# Fitting a nanobody to a Spo0A homolog

The surface this nanobody covers is mostly helices and the loops beside them, with hydrophobic side chains lying next to a run of acidic ones. It belongs to the stage 0 sporulation protein A (Spo0A) homolog from Eubacteriales. All structures and binding outcomes here are computed predictions, with nothing measured at the bench.

The target sequence, which may be one domain of the protein: MNTEILIIEDDDLVRQGIVDILELKGWNAVAAKSCSEALVRIRGEEYMLYVLDMKLPDGNGIMLCREIRRYTDNPILFLSAYDSEEFIVEGFGAGANDYVIKPFRTFEFIARIKALLRRTGMQNGKKVKKGIKSGEYELDLQKQILQKDGVRIDLTRTEYQILCSLLANAPNLVAREFLLDTIWDFNENYIDDNTLSVHMNRLRKKLTAENEQDPIETKRGVGYAWTLKAEDVYDEI

The starting nanobody: QLQLVESGGGLVQAGGSMRLSCAASRNVIHYGIGWHRQAPGKQRELVAKILALLIKYADSVKGRFTISRDNTKNTVYLQMNSLKVEDTAVYYCAAIRRVRGEDYWGQGTQVTVSS

Here is the predicted structure of the unmutated complex.
Amino acid sequence: MNTEILIIEDDDLVRQGIVDILELKGWNAVAAKSCSEALVRIRGEEYMLYVLDMKLPDGNGIMLCREIRRYTDNPILFLSAYDSEEFIVEGFGAGANDYVIKPFRTFEFIARIKALLRRTGMQNGKKVKKGIKSGEYELDLQKQILQKDGVRIDLTRTEYQILCSLLANAPNLVAREFLLDTIWDFNENYIDDNTLSVHMNRLRKKLTAENEQDPIETKRGVGYAWTLKAEDVYDEI
Amino acid sequence: QLQLVESGGGLVQAGGSMRLSCAASRNVIHYGIGWHRQAPGKQRELVAKILALLIKYADSVKGRFTISRDNTKNTVYLQMNSLKVEDTAVYYCAAIRRVRGEDYWGQGTQVTVSS
């Protein structure tokens, strides 16, 4: 089944390149080359994913991001010329779900789009998810047990909630606001950014030995991402 | 504006089963979404909620009720098994984002469990 994606990019070569990549993967792409054209599309139809350049000739992508959020919670992927922390933070504040640096690697771009579309339910069929496997780590959702190389790692409630959020969204970035909201909602106790950072650090220490590569990447001012490839594990049917 | 519409309520005998549905007018993937209920003369209480991979149930319904979601239909379900007279209430669907202070509620659906 084809998925309808709105591409908002003013550079003709970049826009056509993105359209070509998406159509090769079986996704339908609709393109807009300006803010004014994008607004017509955004107000007229809901798309399954929005790919949005941060800079446009007649406006900026952050304003468009806010406009999209008036109509839908469907994912928004920013395209950025470089990794400007301030601009990326503003984009996430406006409702973006992830970003890609231009010029982008095709397989990275596709992988991020696939992950975003999976969360919107663009995948056909459903199965009972038993857990998630990623590198040496295996999470059992039914027992709420994390193992590394078959050895159990004991997590606090908050650490488990953080881990679940990161793994569910891997390799996409998970905003600090989302983690704070999740923890507050499920623990019925507000926590702030400093407390989140403490829990995150404790989780990291449990996941890796001192000389091992950390599977969690911090994007300052924005959030965190689980960097290892994650695969869902389902019950036998 | 997000709208939530419940369906599936009605009358059922004790020991029976019922499935409630909550249809959202748009995608709610970033909301804690679930079910609350209010019995006559009682305060509204959480029944079940889901966000990402996390699920929480009230102690009184654990093992009997199951929450699930279908993101392709923007719908959240509550499967209620082994129903008791004490489960009689108006059941409300809610979508909540605590950090943003956003609360959206449906109009409710009546569930009546007869002995």
């Amino acid at each position: 089944m084809n998925t309808e994606i709105l591409i908002i990019e003013d550079d003709d070569l970049v826009r056509q390149g993105i359209v070509d990549i998406l159509e090769l993967k079986g996704w339908n792409a609709v393109a807009a080359k300006s803010c004014s054209e994008a607004l017509v599309r955004i107000r007229g139809e809901e798309y399954m994913l929005y790919v949005l350049d941060m800079k446009l000739p007649d406006g900026n992508g952050i304003m468009l991001c806010r406009e999209i959020r008036r109509y839908t919670d469907n994912p928004i992927l920013f395209l950025s010329a470089y990794d400007s922390e301030e601009f990326i933070v503003e984009g996430f504040g406006a409702g973006a779900n992830d970003y890609v640096i231009k010029p982008f690697r095709t397989f990275e771009f596709i992988a991020r789009i696939k992950a975003l579309l999976r969360r919107t339910g663009m995948q056909n069929g459903k199965k009972v998810k038993k857990g998630i496997k990623s590198g040496e780590y295996e999470l059992d959702l039914q027992k709420q047990i994390l193992q590394k190389d078959g050895v159990r790692i004991d997590l606090t409630r908050t650490e488990y909630q953080i881990l679940c959020s990161l793994l569910a969204n891997a390799p996409n970035l998970v905003a600090r606001e989302f983690l704070l909201d999740t923890i507050w909602d499920f623990n019925e106790n507000y926590i702030d950014d400093n407390t989140l950072s403490v829990h995150m650090n404790r989780l990291r220490k449990k996941l890796t030995a001192e000389n091992e590569q950390d599977p969690i990447e911090t994007k300052r001012g924005v959030g965190y991402a689980w960097t290892l490839k994650a695969e869902d594990v389902y019950d036998e049917i | 504006q997000l709208q939530l519409v419940e369906s599936g309520g009605g009358l059922v005998q004790a020991g029976g089963s019922m499935r409630l549905s909550c249809a959202a007018s748009r995608n709610v993937i970033h909301y804690g979404i679930g079910w609350h209920r209010q019995a006559p003369g009682k305060q509204r209480e959480l029944v079940a909620k889901i966000l990402a991979l996390l699920i929480k149930y009230a102690d009184s319904v654990k093992g009997r009720f199951t929450i699930s979601r279908d993101n392709t239909k923007n719908t959240v379900y509550l499967q209620m098994n082994s129903l008791k007279v004490e489960d009689t209430a108006v059941y409300y669907c809610a979508a909540i984002r605590r950090v943003r202070g956003e609360d959206y509620w449906g109009q409710g659906t009546q569930v009546t469990v007869s002995s």

Residues are numbered sequentially along each chain, without an antibody numbering scheme. At the start, the nanobody's CDR1 loop lies by target Asp73 and Arg119, CDR2 reaches target Cys164 and Phe186, and CDR3 follows the target from Glu177 to Asp185. Every substitution is in the nanobody, and each design is compared with the working design, the best one so far.

## Where CDR1 and CDR2 meet the target

What does Leu51Trp/Arg97Ile do? Predicted affinity falls. In CDR2, Leu51 rests against target Phe178, Thr182 and Phe186. Tryptophan gives up Phe178 and hydrogen bonds to target Asp185, while the nanobody shifts and its Lys49 loses a hydrogen bond to that aspartate's backbone. Position 97 in CDR3 only grazes the target either way. The bulky ring may be responsible, but neither substitution is tested alone.

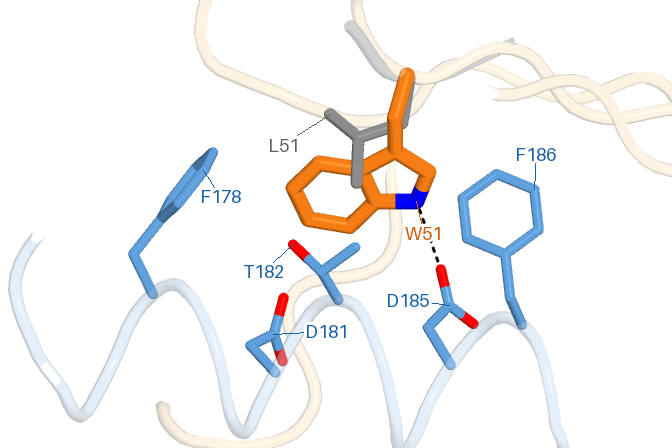
Leu51Trp, with the old side chain in gray, the new one in orange, and target residues including Phe178, Asp185 and Phe186 in blue. The close-ups each come from a single predicted structure, whose polar contacts are dashed; only those that persist from model to model count as bonds in the text.

How does His30Asn fare in CDR1? It ranks about level, so the starting sequence stays. Histidine hydrogen bonds to target Asn97 and leans on Phe178, whereas asparagine hydrogen bonds to target Arg119. The two arrangements appear to be worth about the same.

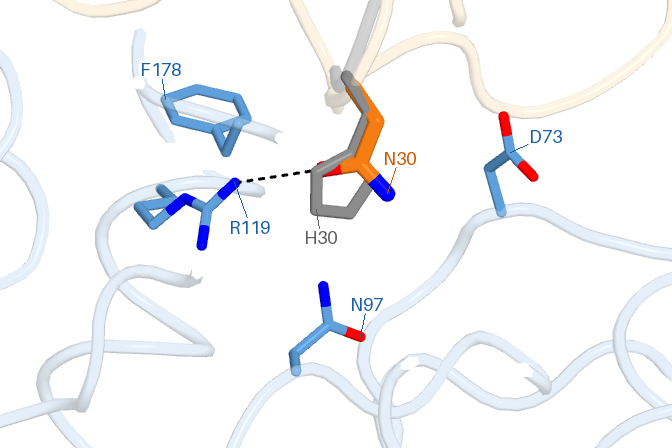
His30Asn beside target Asp73, Asn97, Arg119 and Phe178.

What about His30Phe/Lys56Glu? Predicted affinity rises, and both substitutions enter the working design. Phe30 drops the hydrogen bond to target Asn97 but lays its ring against Asp73, Arg119 and Phe178. In CDR2, reversing the charge at position 56 exchanges a salt bridge with target Glu188 for one with Arg157. The nanobody shifts too, bringing its Lys49 close to that arginine, where a nearby glutamate could ease the repulsion.

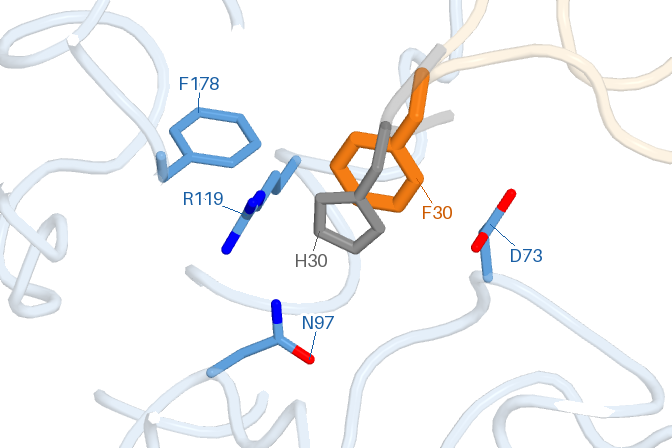
His30Phe among target Asp73, Asn97, Arg119 and Phe178.

Does Leu54Phe suit CDR2? The design ranks lower. Leu54 sits among target Gln161, Cys164 and Phe186, and phenylalanine keeps these while also reaching Thr182 and Ile183. Elsewhere, nanobody Asn71 and Arg98 lose hydrogen bonds to the target backbone, although Arg98 gains a salt bridge to target Glu188. Making room for the ring may cost more than its extra contact returns.

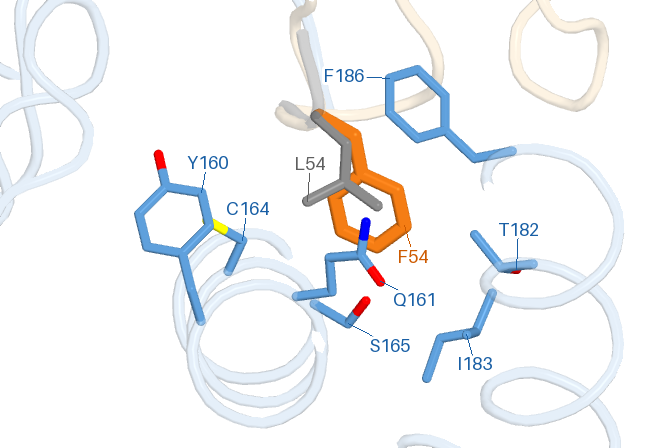
Leu54Phe with target Gln161, Cys164, Thr182, Ile183 and Phe186.

## Around the target's acidic stretch

What happens with Gly32Arg in CDR1? Predicted affinity rises sharply, and Arg32 is carried forward. Glycine has no lasting contact with the target. Arginine extends along target Phe186, hydrogen bonds to its backbone and forms a salt bridge with Glu188. Nanobody Arg98 also pairs with that glutamate, giving up hydrogen bonds to the target backbone. A long side chain with a positive tip seems well matched to a site where an aromatic ring lies beside an acid.

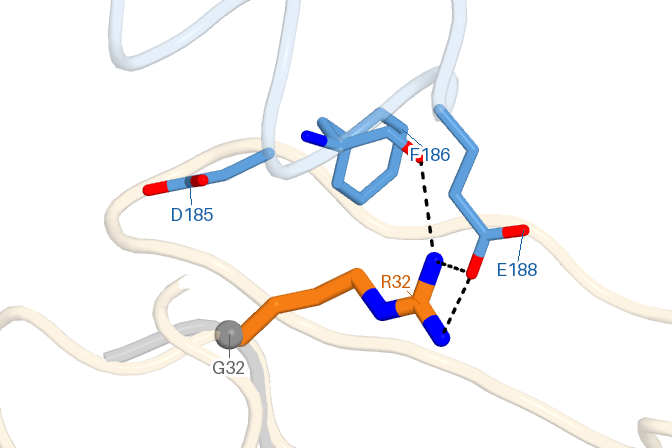
Gly32Arg next to target Asp185, Phe186 and Glu188.

Where does Phe30His/Arg32Gln/Leu51Ile land? It ranks far lower. In a shifted pose, His30 hydrogen bonds to target Asp73 and Asn97 but leaves Phe178. Gln32 finds no steady partner, and Ile51 trades target Phe186 for Phe178. Given what arginine achieves alone, its removal probably explains part of the drop, though the other substitutions may contribute.

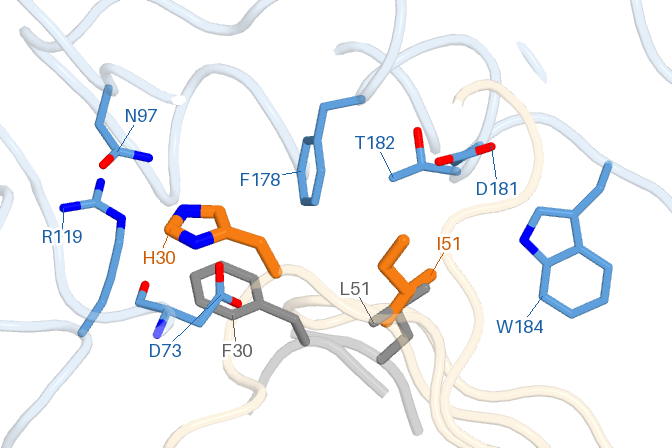
Phe30His/Leu51Ile with target residues including Asp73, Asn97, Phe178 and Thr182.

How does Val28Thr/Ala52Gly/Val99His compare? It ranks higher and becomes the working design. Positions 28 in CDR1 and 52 in CDR2 make no persistent target contact before or after. In CDR3, His99 keeps valine's contacts with target Asp181 and Trp184 and its backbone hydrogen bond to Asp185, then adds a side-chain hydrogen bond to the same aspartate. That is the visible gain, but the other two could matter through loop shape.

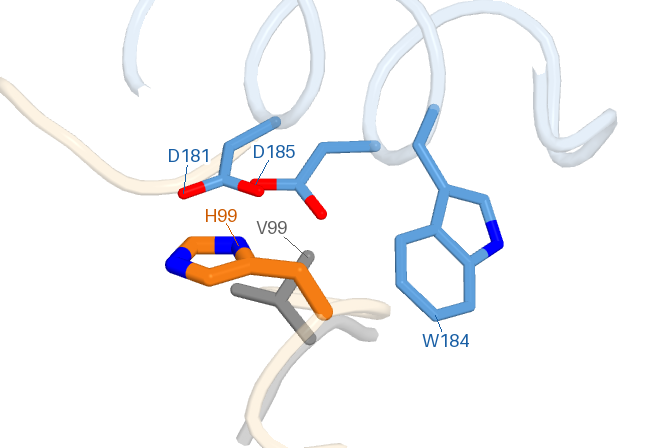
Val99His against target Asp181, Trp184 and Asp185.

What if Glu56Lys restores the original residue? Predicted affinity falls. Both side chains touch target Phe186, but lysine replaces the salt bridge to target Arg157 with two positive charges close together. Nanobody Arg32 also loses its hydrogen bond to the Phe186 backbone. This single reversal shows that Glu56 helps in its own right, probably through its charge.

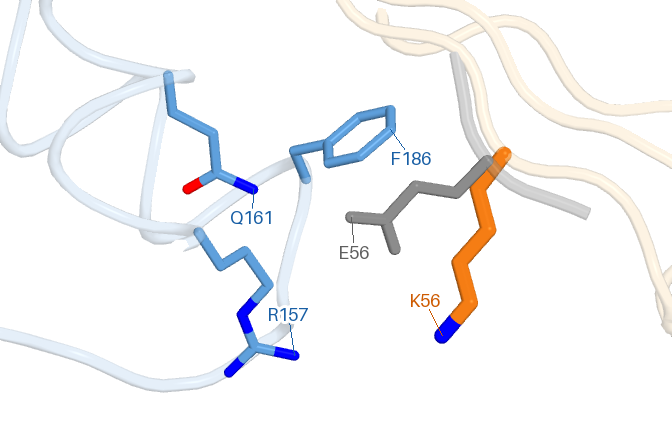
Glu56Lys near target Arg157, Gln161 and Phe186.

What comes of Arg32Gln/Leu51Ile/His99Met? Predicted affinity falls steeply. Gln32 hydrogen bonds to target Asp185 but lacks arginine's hold on Phe186 and Glu188. Met99 lies along target Glu177, Asp181 and Trp184 without histidine's bonds to Asp185, and Ile51 moves from target Thr182 to Phe178 as the nanobody repositions. The new contacts apparently cannot replace the polar network that is lost.

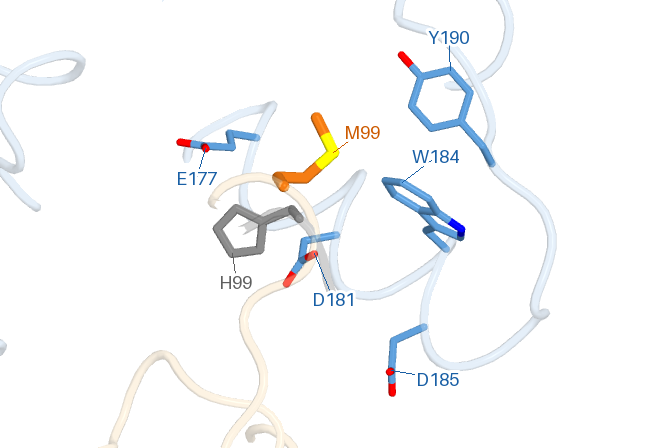
His99Met alongside target Glu177, Asp181, Trp184 and Asp185.

## CDR2 and the rim of the interface

Does Arg26Tyr/Ile50Arg/Ile55Arg make a difference? The design ranks lower, and the contacts do not explain why. In CDR1, Tyr26 brushes target Arg70, where arginine has no steady contact. In CDR2, position 50 still only skims target Phe186, and position 55 keeps its backbone hydrogen bond to target Gln144.

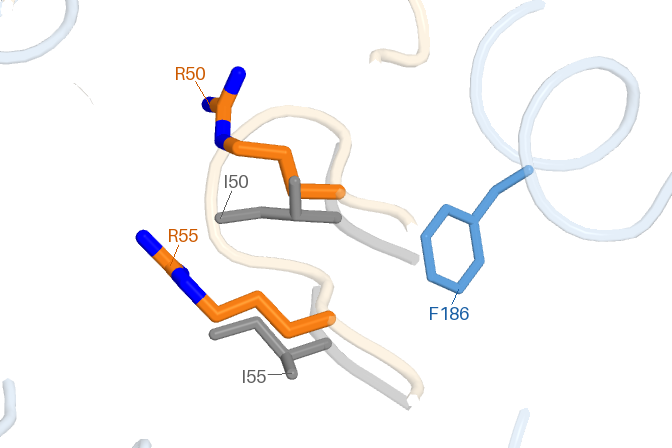
Ile50Arg/Ile55Arg shown with target Phe186.

And Leu53Met? Predicted affinity is essentially unchanged, so leucine stays. Both CDR2 side chains nestle against target Leu141, Cys164 and Ala168, with methionine touching Ile132 in place of Lys129. This largely hydrophobic patch seems to accept either aliphatic shape.

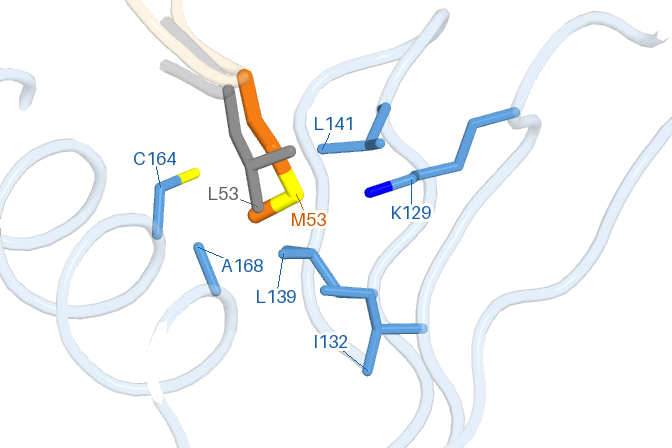
Leu53Met among target Lys129, Ile132, Leu141, Cys164 and Ala168.

## Across the three loops

How does Phe30Asn/Glu56Phe/His99Met rank? Far lower than the working design. Asn30 hardly reaches target Asp73, Arg119 and Phe178, which the ring covers. Phe56 keeps contact with target Phe186 but cannot form the salt bridge to Arg157, and Met99 again forfeits the hydrogen bonds to target Asp185. With losses in every loop, no single substitution can take the blame.

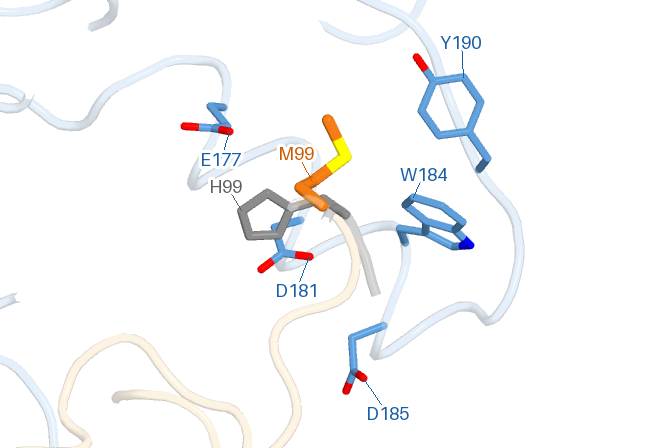
His99Met with target residues including Asp181, Trp184 and Asp185.

What is the effect of Arg32Leu/Ile55Thr/Glu56Gln? Predicted affinity falls. Leu32 and Gln56 both still touch target Phe186, but the salt bridges to Glu188 and Arg157 disappear, as do arginine's hydrogen bonds to the target backbone. Thr55 preserves the backbone bond to target Gln144. This suggests that covering Phe186 is only part of what positions 32 and 56 contribute.

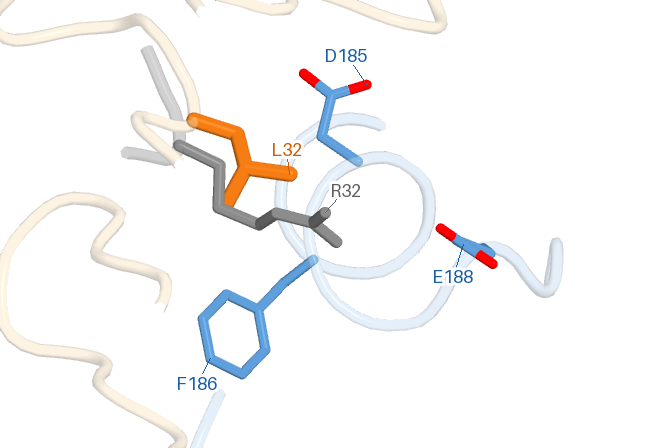
Arg32Leu beside target Asp185, Phe186 and Glu188.

Where does Lys49Phe/Leu53Tyr/Arg98Gln take the design? It ranks much lower. Phe49 meets target Trp184, giving up lysine's contact and hydrogen bond with Phe186. Tyr53 leaves target Cys164 and hydrogen bonds to Asp232. In CDR3, Gln98 loses arginine's grip on target Trp184, Asp185 and Glu188. The pose changes, and nanobody Arg32 loses its bonds to the target backbone. Any relief from removing a positive charge near target Arg157 seems to be outweighed.

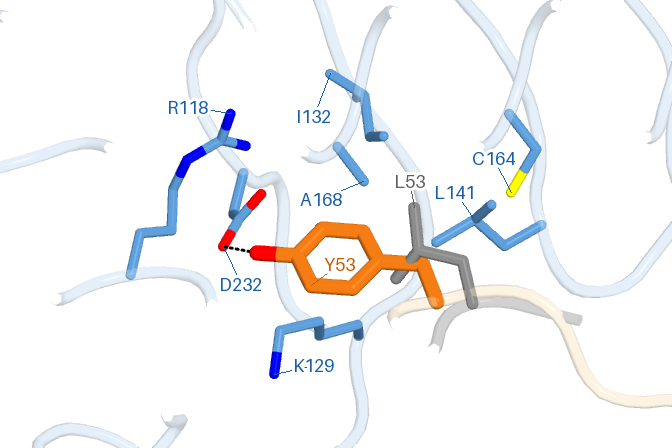
Leu53Tyr with target residues including Lys129, Leu141, Cys164 and Asp232.

What does Lys49Ile/His99Lys bring? A large fall in predicted affinity. Lys49 and His99 hydrogen bond to neighboring target residues, Phe186 and Asp185, so replacing both may loosen CDR2 and CDR3 together. The variant cannot be placed reliably on the target, which leaves its contacts unknown.

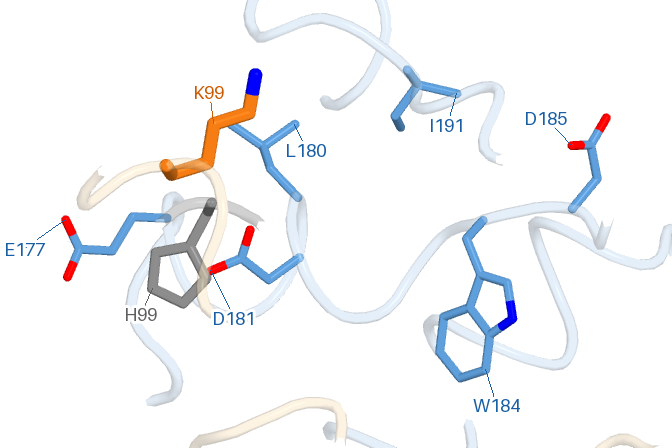
His99Lys and target residues including Glu177, Asp181, Trp184 and Asp185.

How does His99Arg do alone? It ranks lower. Arginine forms a salt bridge with target Asp181 but abandons histidine's contacts with Trp184 and Asp185, and nanobody Arg32 loses its hydrogen bond to the target Phe186 backbone. Even on an acidic surface, the fit of a compact ring appears to count for more than an added positive charge.

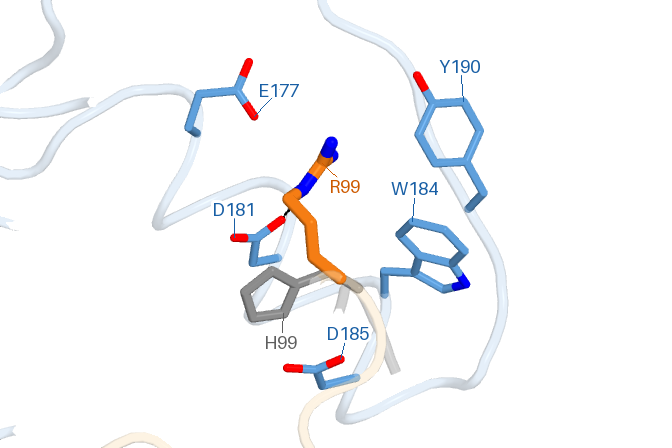
His99Arg near target Asp181, Trp184 and Asp185.

What about Phe30Ile/Leu54Tyr? Predicted affinity falls a long way. No dependable pose emerges, so any explanation is tentative. Isoleucine removes the ring that lies against target Asp73, Arg119 and Phe178, while tyrosine may crowd leucine's place among target Gln161, Cys164 and Phe186. Crowding would agree with the earlier Leu54Phe result.

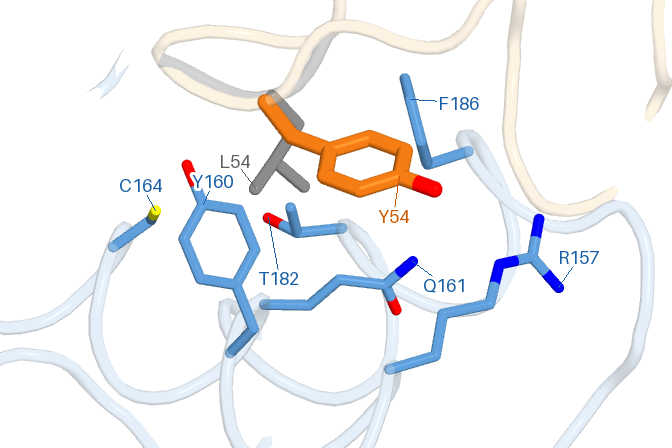
Leu54Tyr laid onto the earlier design's pose, with target residues including Gln161, Cys164 and Phe186.

## The whole interface

The best design overall carries Val28Thr/His30Phe/Gly32Arg/Ala52Gly/Lys56Glu/Val99His. It ranks far higher than the starting nanobody, and its interface is predicted with confidence.

Its sequence: QLQLVESGGGLVQAGGSMRLSCAASRNTIFYRIGWHRQAPGKQRELVAKILGLLIEYADSVKGRFTISRDNTKNTVYLQMNSLKVEDTAVYYCAAIRRHRGEDYWGQGTQVTVSS

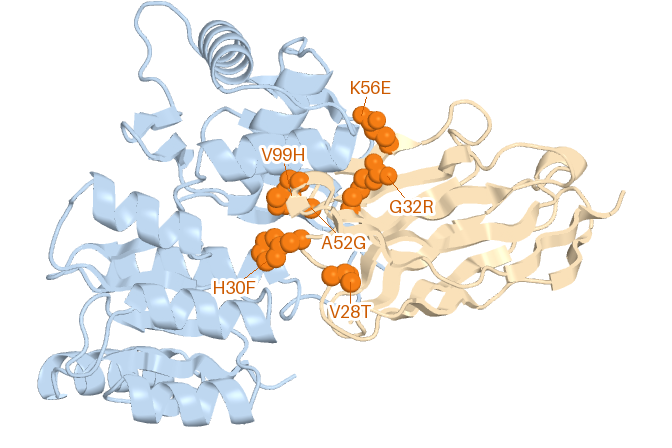
The final complex, with the target in pale blue, the nanobody in pale orange and the side chains that differ from the start as orange spheres.

The predictions favor a binder that surrounds target Phe186 and pairs with the charges nearby. The clearest evidence is for arginine at binder position 32, reaching target Glu188 and the adjacent backbone, and for glutamate at 56, facing target Arg157. At 99, histidine is preferred to arginine, probably because it both touches target Trp184 and hydrogen bonds to Asp185. Binder Lys49 and Arg98 belong to the same network, though neither is tested alone.

For packing, the predictions favor medium-sized aliphatic side chains in CDR2: leucine at 51 and 54, and leucine or methionine at 53. Phenylalanine at 30 fits against target Phe178, although its own contribution is not isolated.

They disfavor removing the charges at binder positions 32 and 56, or trading the hydrogen bonds at 99 for a longer side chain. Aromatic rings at 51, 53 and 54 also look best avoided: every design with one ranks lower, though only at 54 is the ring shown to be enough by itself.